Q: The target is a HigA2-like helix-turn-helix domain-containing protein from Pseudomonadota.

Target sequence: MIEIEEGSKNVYADLGMADAGDMILKAQLVTKIGELIERRKWSKPQVADALDIPQSELSHILCGHFRSMSKAKMLDYLTKLEET

Starting nanobody sequence: DVQLVESGGGLVQPGGSLRLSCAASGDIRLISVRGWYRQAPGKQRELVATIGMFDDTNYADSVKGRFTISRDNAKNTVYLQMNSLRPEDTAVYYCNARKLDADVPYLDYWGQGTLVTVSS

Computed backbone of the complex, before any changes:
């Protein structure tokens, strides 16, 4: 279980971002996705196929470009990878 | 934290070759991208090449076909093989590692740079 201290450990709130709560949760989800990929040594096509997304989109997410993605979609991705 | 150490820069004649190395140490888990950037005097730092966690590579158009990025995971080292060097390749070359982090979108780590001079 991830413990988050409100206001003191949210870098996005320190930067004044209106969606700070969402951004920290998304960062946590992407990090968990990265952990799964690294631990299981999955290939890019395998992960992209499992998620039904273009390989280029997968690369953008892992490079930190996930602000526009919904939390629900990111949770769905994590679930799909855990079931694989 | 991640520490990056570049080596392999130097003076070389046009048409020559150099291989740059970037060794990573520290907490190297979850590095999603390794890369090389360069900065010539008076210019902005520009991307040269990247290699992702899936060994997928990208190159700037100006170096494509001449430079090759590669990785040795056992040594936690990324290489930039630079062939057919031209005077316009003269720059300080920096290696970069981008790490996934639960508290920020990503963490960028940079080496101190290694100078490459291509001159007759």

A: Every structure and outcome discussed here is computed, not measured.

Q: Numbering each chain sequentially, will the target be bound less tightly after S32D, in the binder's CDR1 loop?

A: Yes, less tightly, by prediction. A small hydroxyl side chain becomes an acid, but neither version has a reliable pose, so contacts cannot explain the loss.

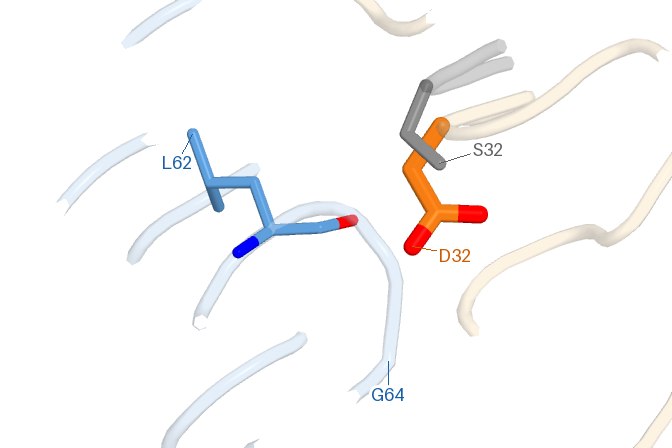
S32D near target L62 and G64, with the old side chain gray, the new one orange and target residues blue. Only one of the repeated predictions is pictured each time, with dashes for its possible hydrogen bonds; a bond that most other predictions lack is treated as absent in the text.

Q: Characterise the effect of F54V, in CDR2, on binding.

A: Unfavourable: predicted binding suffers. Valine offers less nonpolar surface than the aromatic ring, though with both poses uncertain, that is only a possible cause.

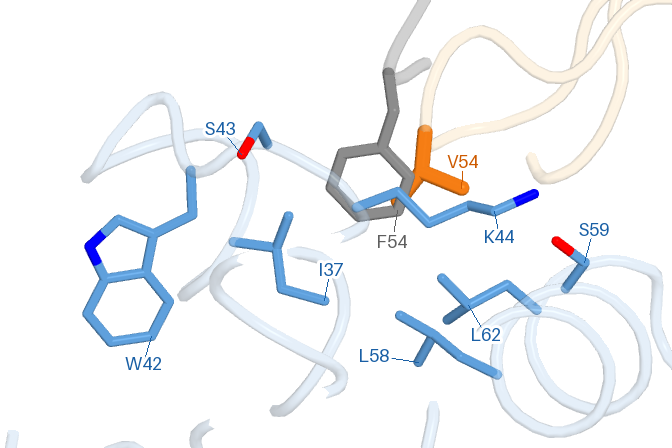
F54V, with target residues including I37, K44, L58 and L62.

Q: Tell me plainly whether D56F, also in CDR2, helps or harms binding.

A: It harms predicted binding. A negative charge gives way to a bulky ring, and the binder's placement remains unresolved.

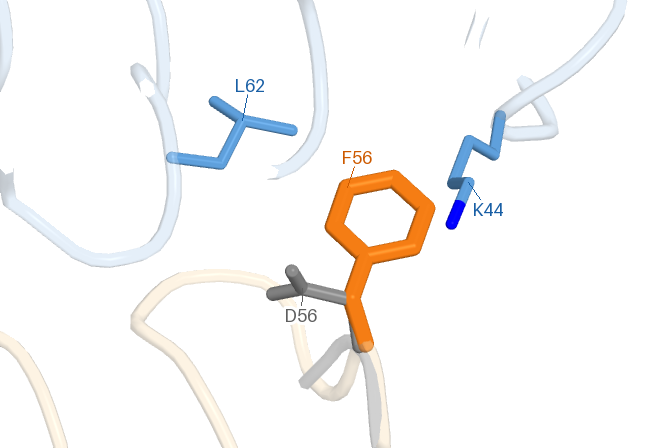
D56F near target K44 and L62, with the old binder laid onto the new pose.

Q: With R29L in CDR1, would the binder hold the target more firmly?

A: No, less firmly, in the model. The mutation removes a positive charge, but there are no trustworthy contacts to show why that matters.

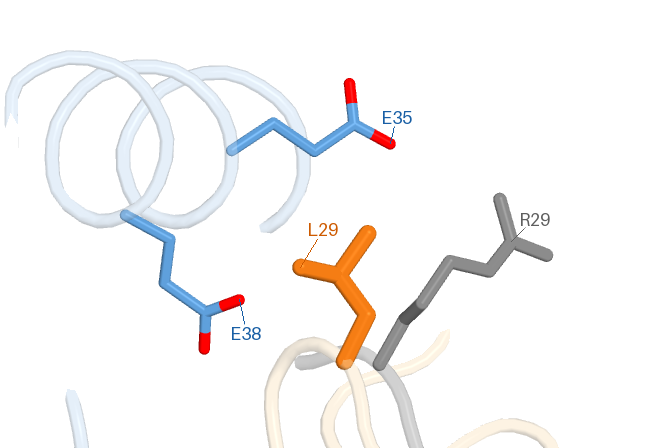
R29L beside target E35 and E38.

Q: Is binding impaired by F54L?

A: Yes, it is predicted to be impaired. Leucine keeps the position hydrophobic, which suggests that this alone is insufficient. The pose is still uncertain.

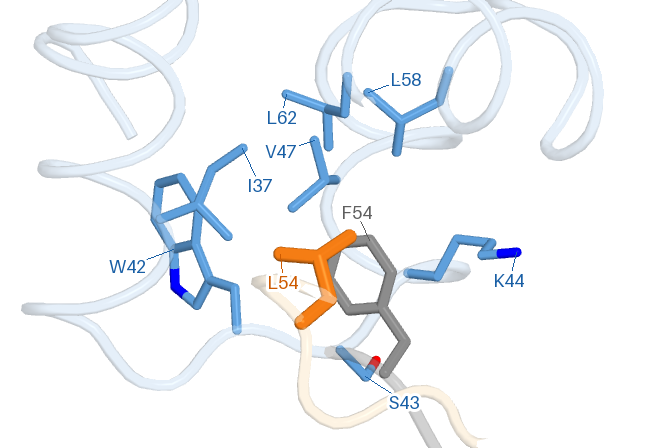
F54L, with target residues including I37, V47, L58 and L62.

Q: Could F54N give the binder a tighter hold?

A: No, a looser hold is expected. A small polar amide replaces the ring, and no dependable pose emerges.

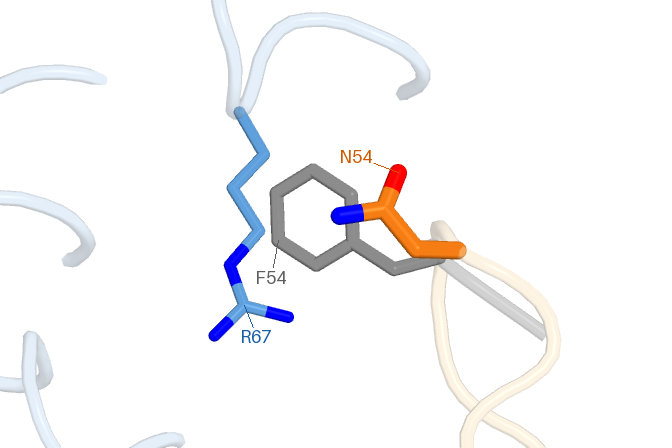
F54N near target R67, with the old binder superimposed on the new pose.

Q: Will the target be bound less tightly after P105R, in CDR3?

A: Yes, less tightly, as computed. Proline restrains a loop, whereas arginine is flexible and charged. Without a settled pose, neither difference can be singled out.

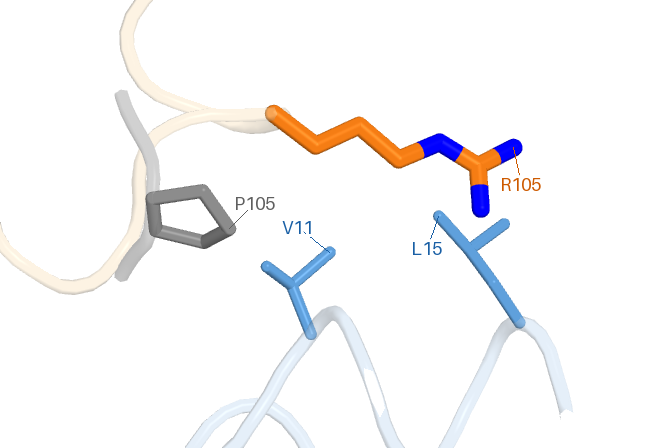
P105R near target V11 and L15, with the old binder laid onto the new pose.

Q: How would you characterise the effect of F54S?

A: Unfavourable: modelled binding suffers. Serine gives up nearly all of the ring's bulk, and where the binder sits remains unclear.

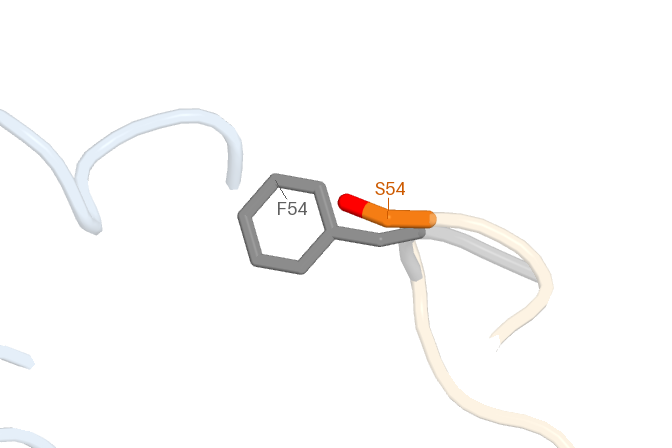
F54S, with the old binder laid onto the new pose and no target residue close enough to draw.

Q: Plainly, does F54R help or harm?

A: It harms, according to the prediction. Arginine is large but charged, so size alone seems no substitute for phenylalanine either, although reliable contacts are lacking.

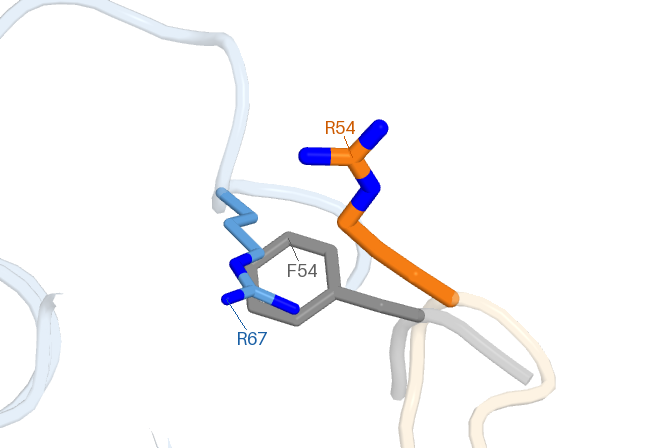
F54R near target R67, with the old binder overlaid on the new pose.

Q: If the binder carried L30K in CDR1, would it hold on more firmly?

A: No, its predicted hold is less firm. A nonpolar side chain becomes positively charged, and the pose is too doubtful to supply a reason.

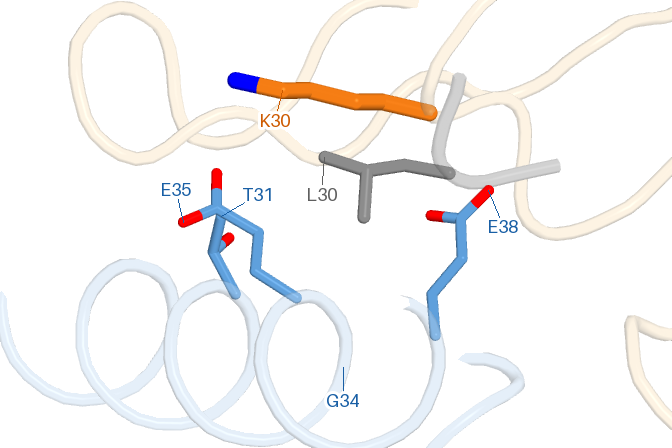
L30K beside target T31, G34, E35 and E38.

Q: Is binding impaired by Y106F, in CDR3?

A: No, predicted binding is about the same. The tyrosine hydroxyl appears dispensable here, though neither version docks convincingly. The starting sequence remains the best design so far.

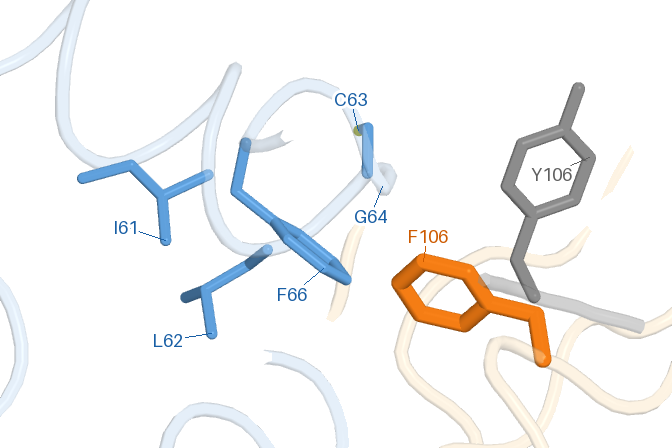
Y106F, with target residues including C63, G64 and F66.

Q: Could S32T give a tighter hold on the target?

A: Yes, a far tighter predicted hold. With serine there is no reliable pose; now there is, and binder T32 hydrogen-bonds to the backbone of target L62 while resting against that residue. Threonine keeps serine's hydroxyl and adds a methyl group, which may both orient the hydroxyl and supply nonpolar contact. Aspartate, which fares worse than serine, offers neither group. S32T is carried forward.

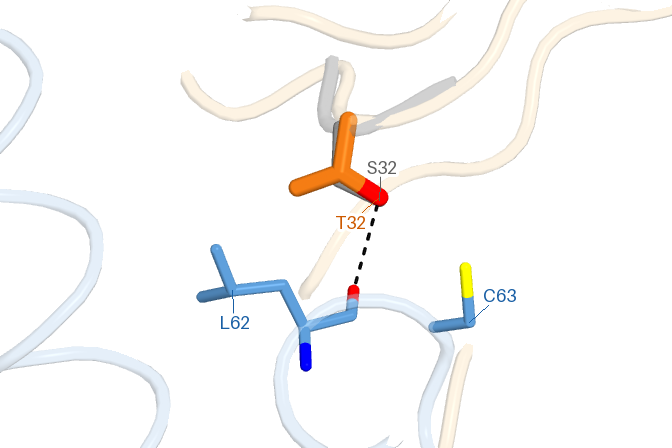
S32T beside target L62 and C63.

Q: On that background, will the target be bound less tightly after L30V?

A: Yes, less tightly, in the model. Both leucine and valine lie against target G34 and E35 and use their own backbone to hydrogen-bond to target E38. The variant even adds contacts, from binder M53 to target E38 and binder L100 to target T31, so the contacts do not explain the decline. Perhaps the longer leucine better covers the helix surface at G34, which has no side chain.

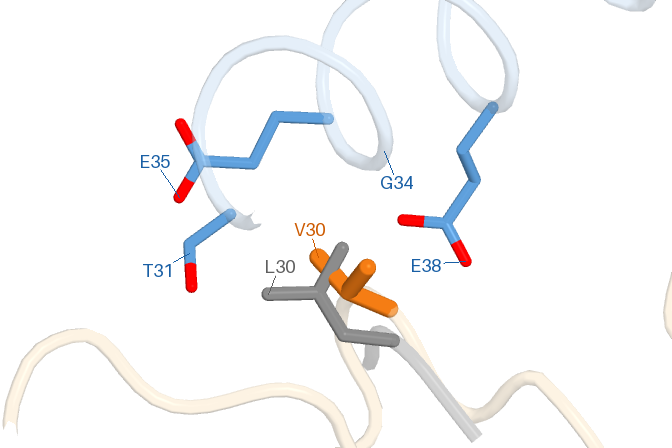
L30V beside target T31, G34, E35 and E38.

Q: Characterise the effect of D103E, in CDR3.

A: Favourable: predicted binding improves. The aspartate only grazes target K9, V11, Y12 and I24, whereas the glutamate settles against K9. Its extra methylene probably provides the reach. An acid also suits a lysine neighbour, although no salt bridge is modelled. D103E joins S32T in the best design so far.

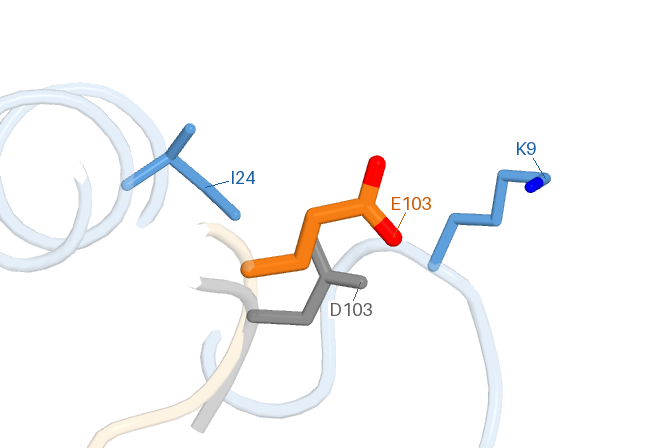
D103E near target K9 and I24.

Q: With S32T/D103E in place, tell me plainly whether L30V helps or harms.

A: It again harms predicted binding. Valine retains leucine's contacts with target G34, E35 and E38, but in this trial the backbone of binder A102 loses its hydrogen bond to target T31. That may contribute, though it cannot account for the earlier valine result. Leucine stays.

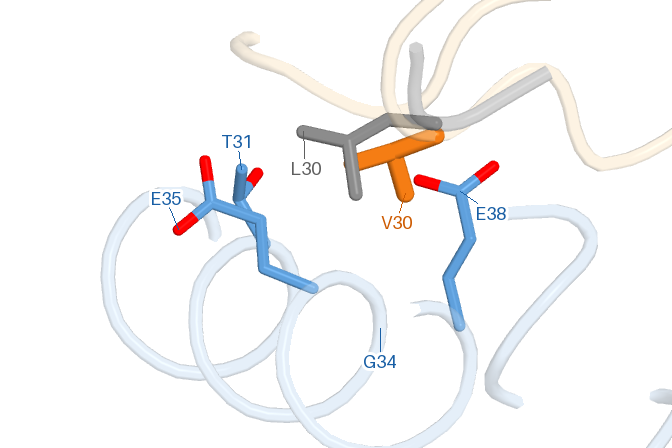
L30V in the S32T/D103E design, with target T31, G34, E35 and E38.

Q: Would the binder hold on more firmly with L30E?

A: No, far less firmly, by prediction. Leucine's contacts with target G34, E35 and E38 give way to a complex with no dependable pose. Repulsion from those two target glutamates is a plausible cause. Lysine also fares worse in its own trial, however, so the position seems to prefer a nonpolar side chain to either charge.

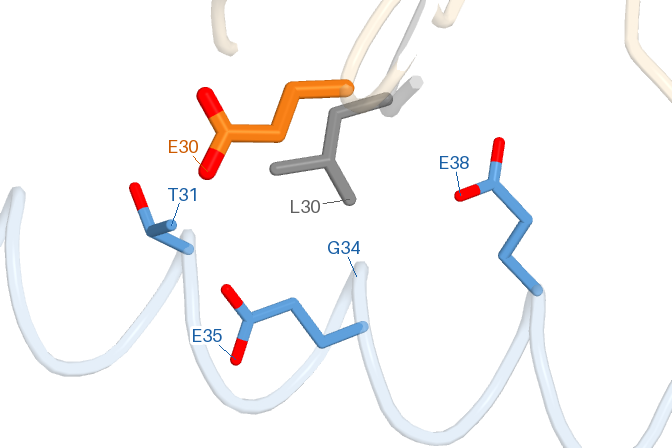
L30E laid onto the earlier design's pose, with target T31, G34, E35 and E38.

Q: Is binding impaired by F54I?

A: Yes, severely, as computed. Binder F54 nestles among target I37, S43, K44, L58 and L62, a largely hydrophobic patch. With isoleucine, the binder can no longer be placed with confidence. A broad, flat ring probably fills this site in a way a branched chain cannot, which also fits the losses with valine, leucine, asparagine, serine and arginine.

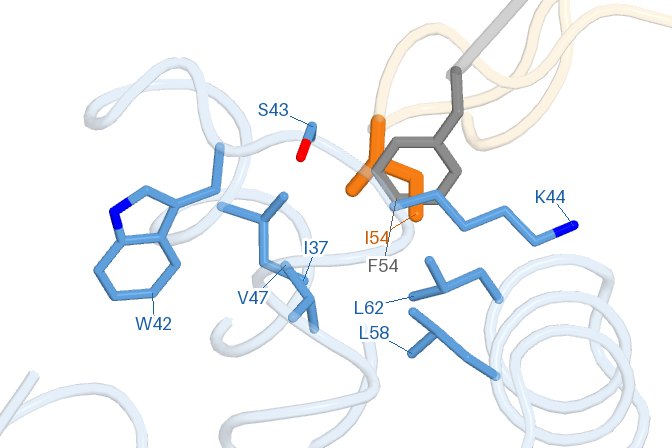
F54I, with target residues including I37, S43, K44, L58 and L62.

Q: Could A102E, in CDR3, tighten the binder's hold?

A: Yes, a tighter hold is predicted. Alanine touches target Q28 and hydrogen-bonds through its backbone to target T31. Glutamate instead lies against T31, with its charge close to target E35. That pairing of like charges should be unfavourable, so the contacts do not fully explain the gain; packing by the longer side chain may outweigh it. A102E is kept.

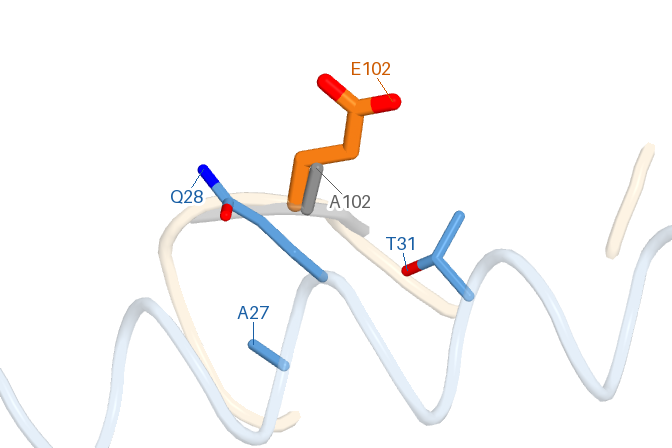
A102E beside target A27, Q28 and T31.

Q: Will the target be bound less tightly after R98L, in CDR3?

A: Yes, far less tightly, in the model. Binder R98 presses against target C63 and hydrogen-bonds to its backbone, while leucine makes no consistent contact with the target. Being shorter and having no side-chain hydrogen-bond donor, it presumably cannot replace either interaction. Arginine stays.

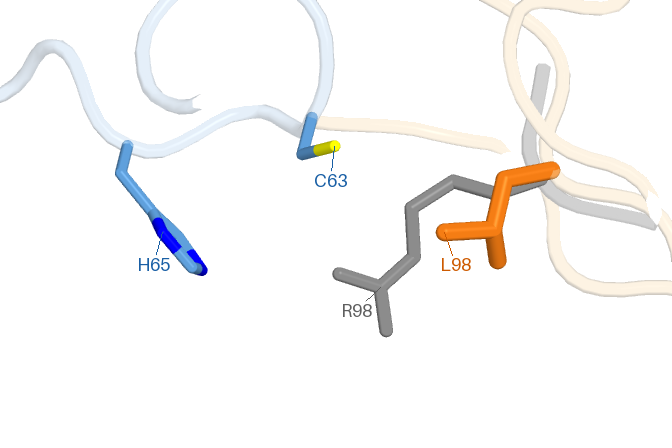
R98L near target C63 and H65.

Q: Which design is best overall?

A: The one carrying S32T/D103E/A102E. It is predicted to bind far better than the start, with moderate confidence in the modelled interface.

Final sequence: DVQLVESGGGLVQPGGSLRLSCAASGDIRLITVRGWYRQAPGKQRELVATIGMFDDTNYADSVKGRFTISRDNAKNTVYLQMNSLRPEDTAVYYCNARKLDEEVPYLDYWGQGTLVTVSS

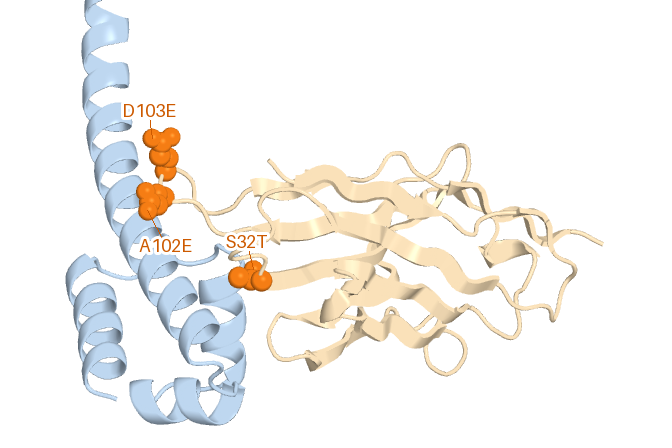
The whole final complex, with the target pale blue, the binder pale orange and side chains that differ from the start as orange spheres.

Q: What does this target want from a binder?

A: The predictions favour well-fitted nonpolar side chains combined with hydrogen bonds to the target's backbone. On the binder, that means phenylalanine at 54 for the patch around target I37, L58 and L62, and leucine at 30 against target G34 and E35. Threonine at 32 and arginine at 98 engage the backbone of target L62 and C63, respectively. Glutamate is favoured at binder 102 and 103, perhaps for its reach toward target T31 and K9.

Other modelled contacts support these. Binder D56 forms a salt bridge with target K44, and the backbone of binder D101 hydrogen-bonds to target T31. Binder M53 meets target I37, and binder L100 meets target V30 and L62. Binder P105 and Y106 cover target G64, with the proline also touching target F66.

The predictions argue most strongly against losing the ring at binder 54, placing an acid at 30, or trading the arginine at 98 for leucine. They also disfavour valine or lysine at 30 and aspartate at 32, along with R29L, D56F and P105R, although of these only the valine result comes with a reliable pose.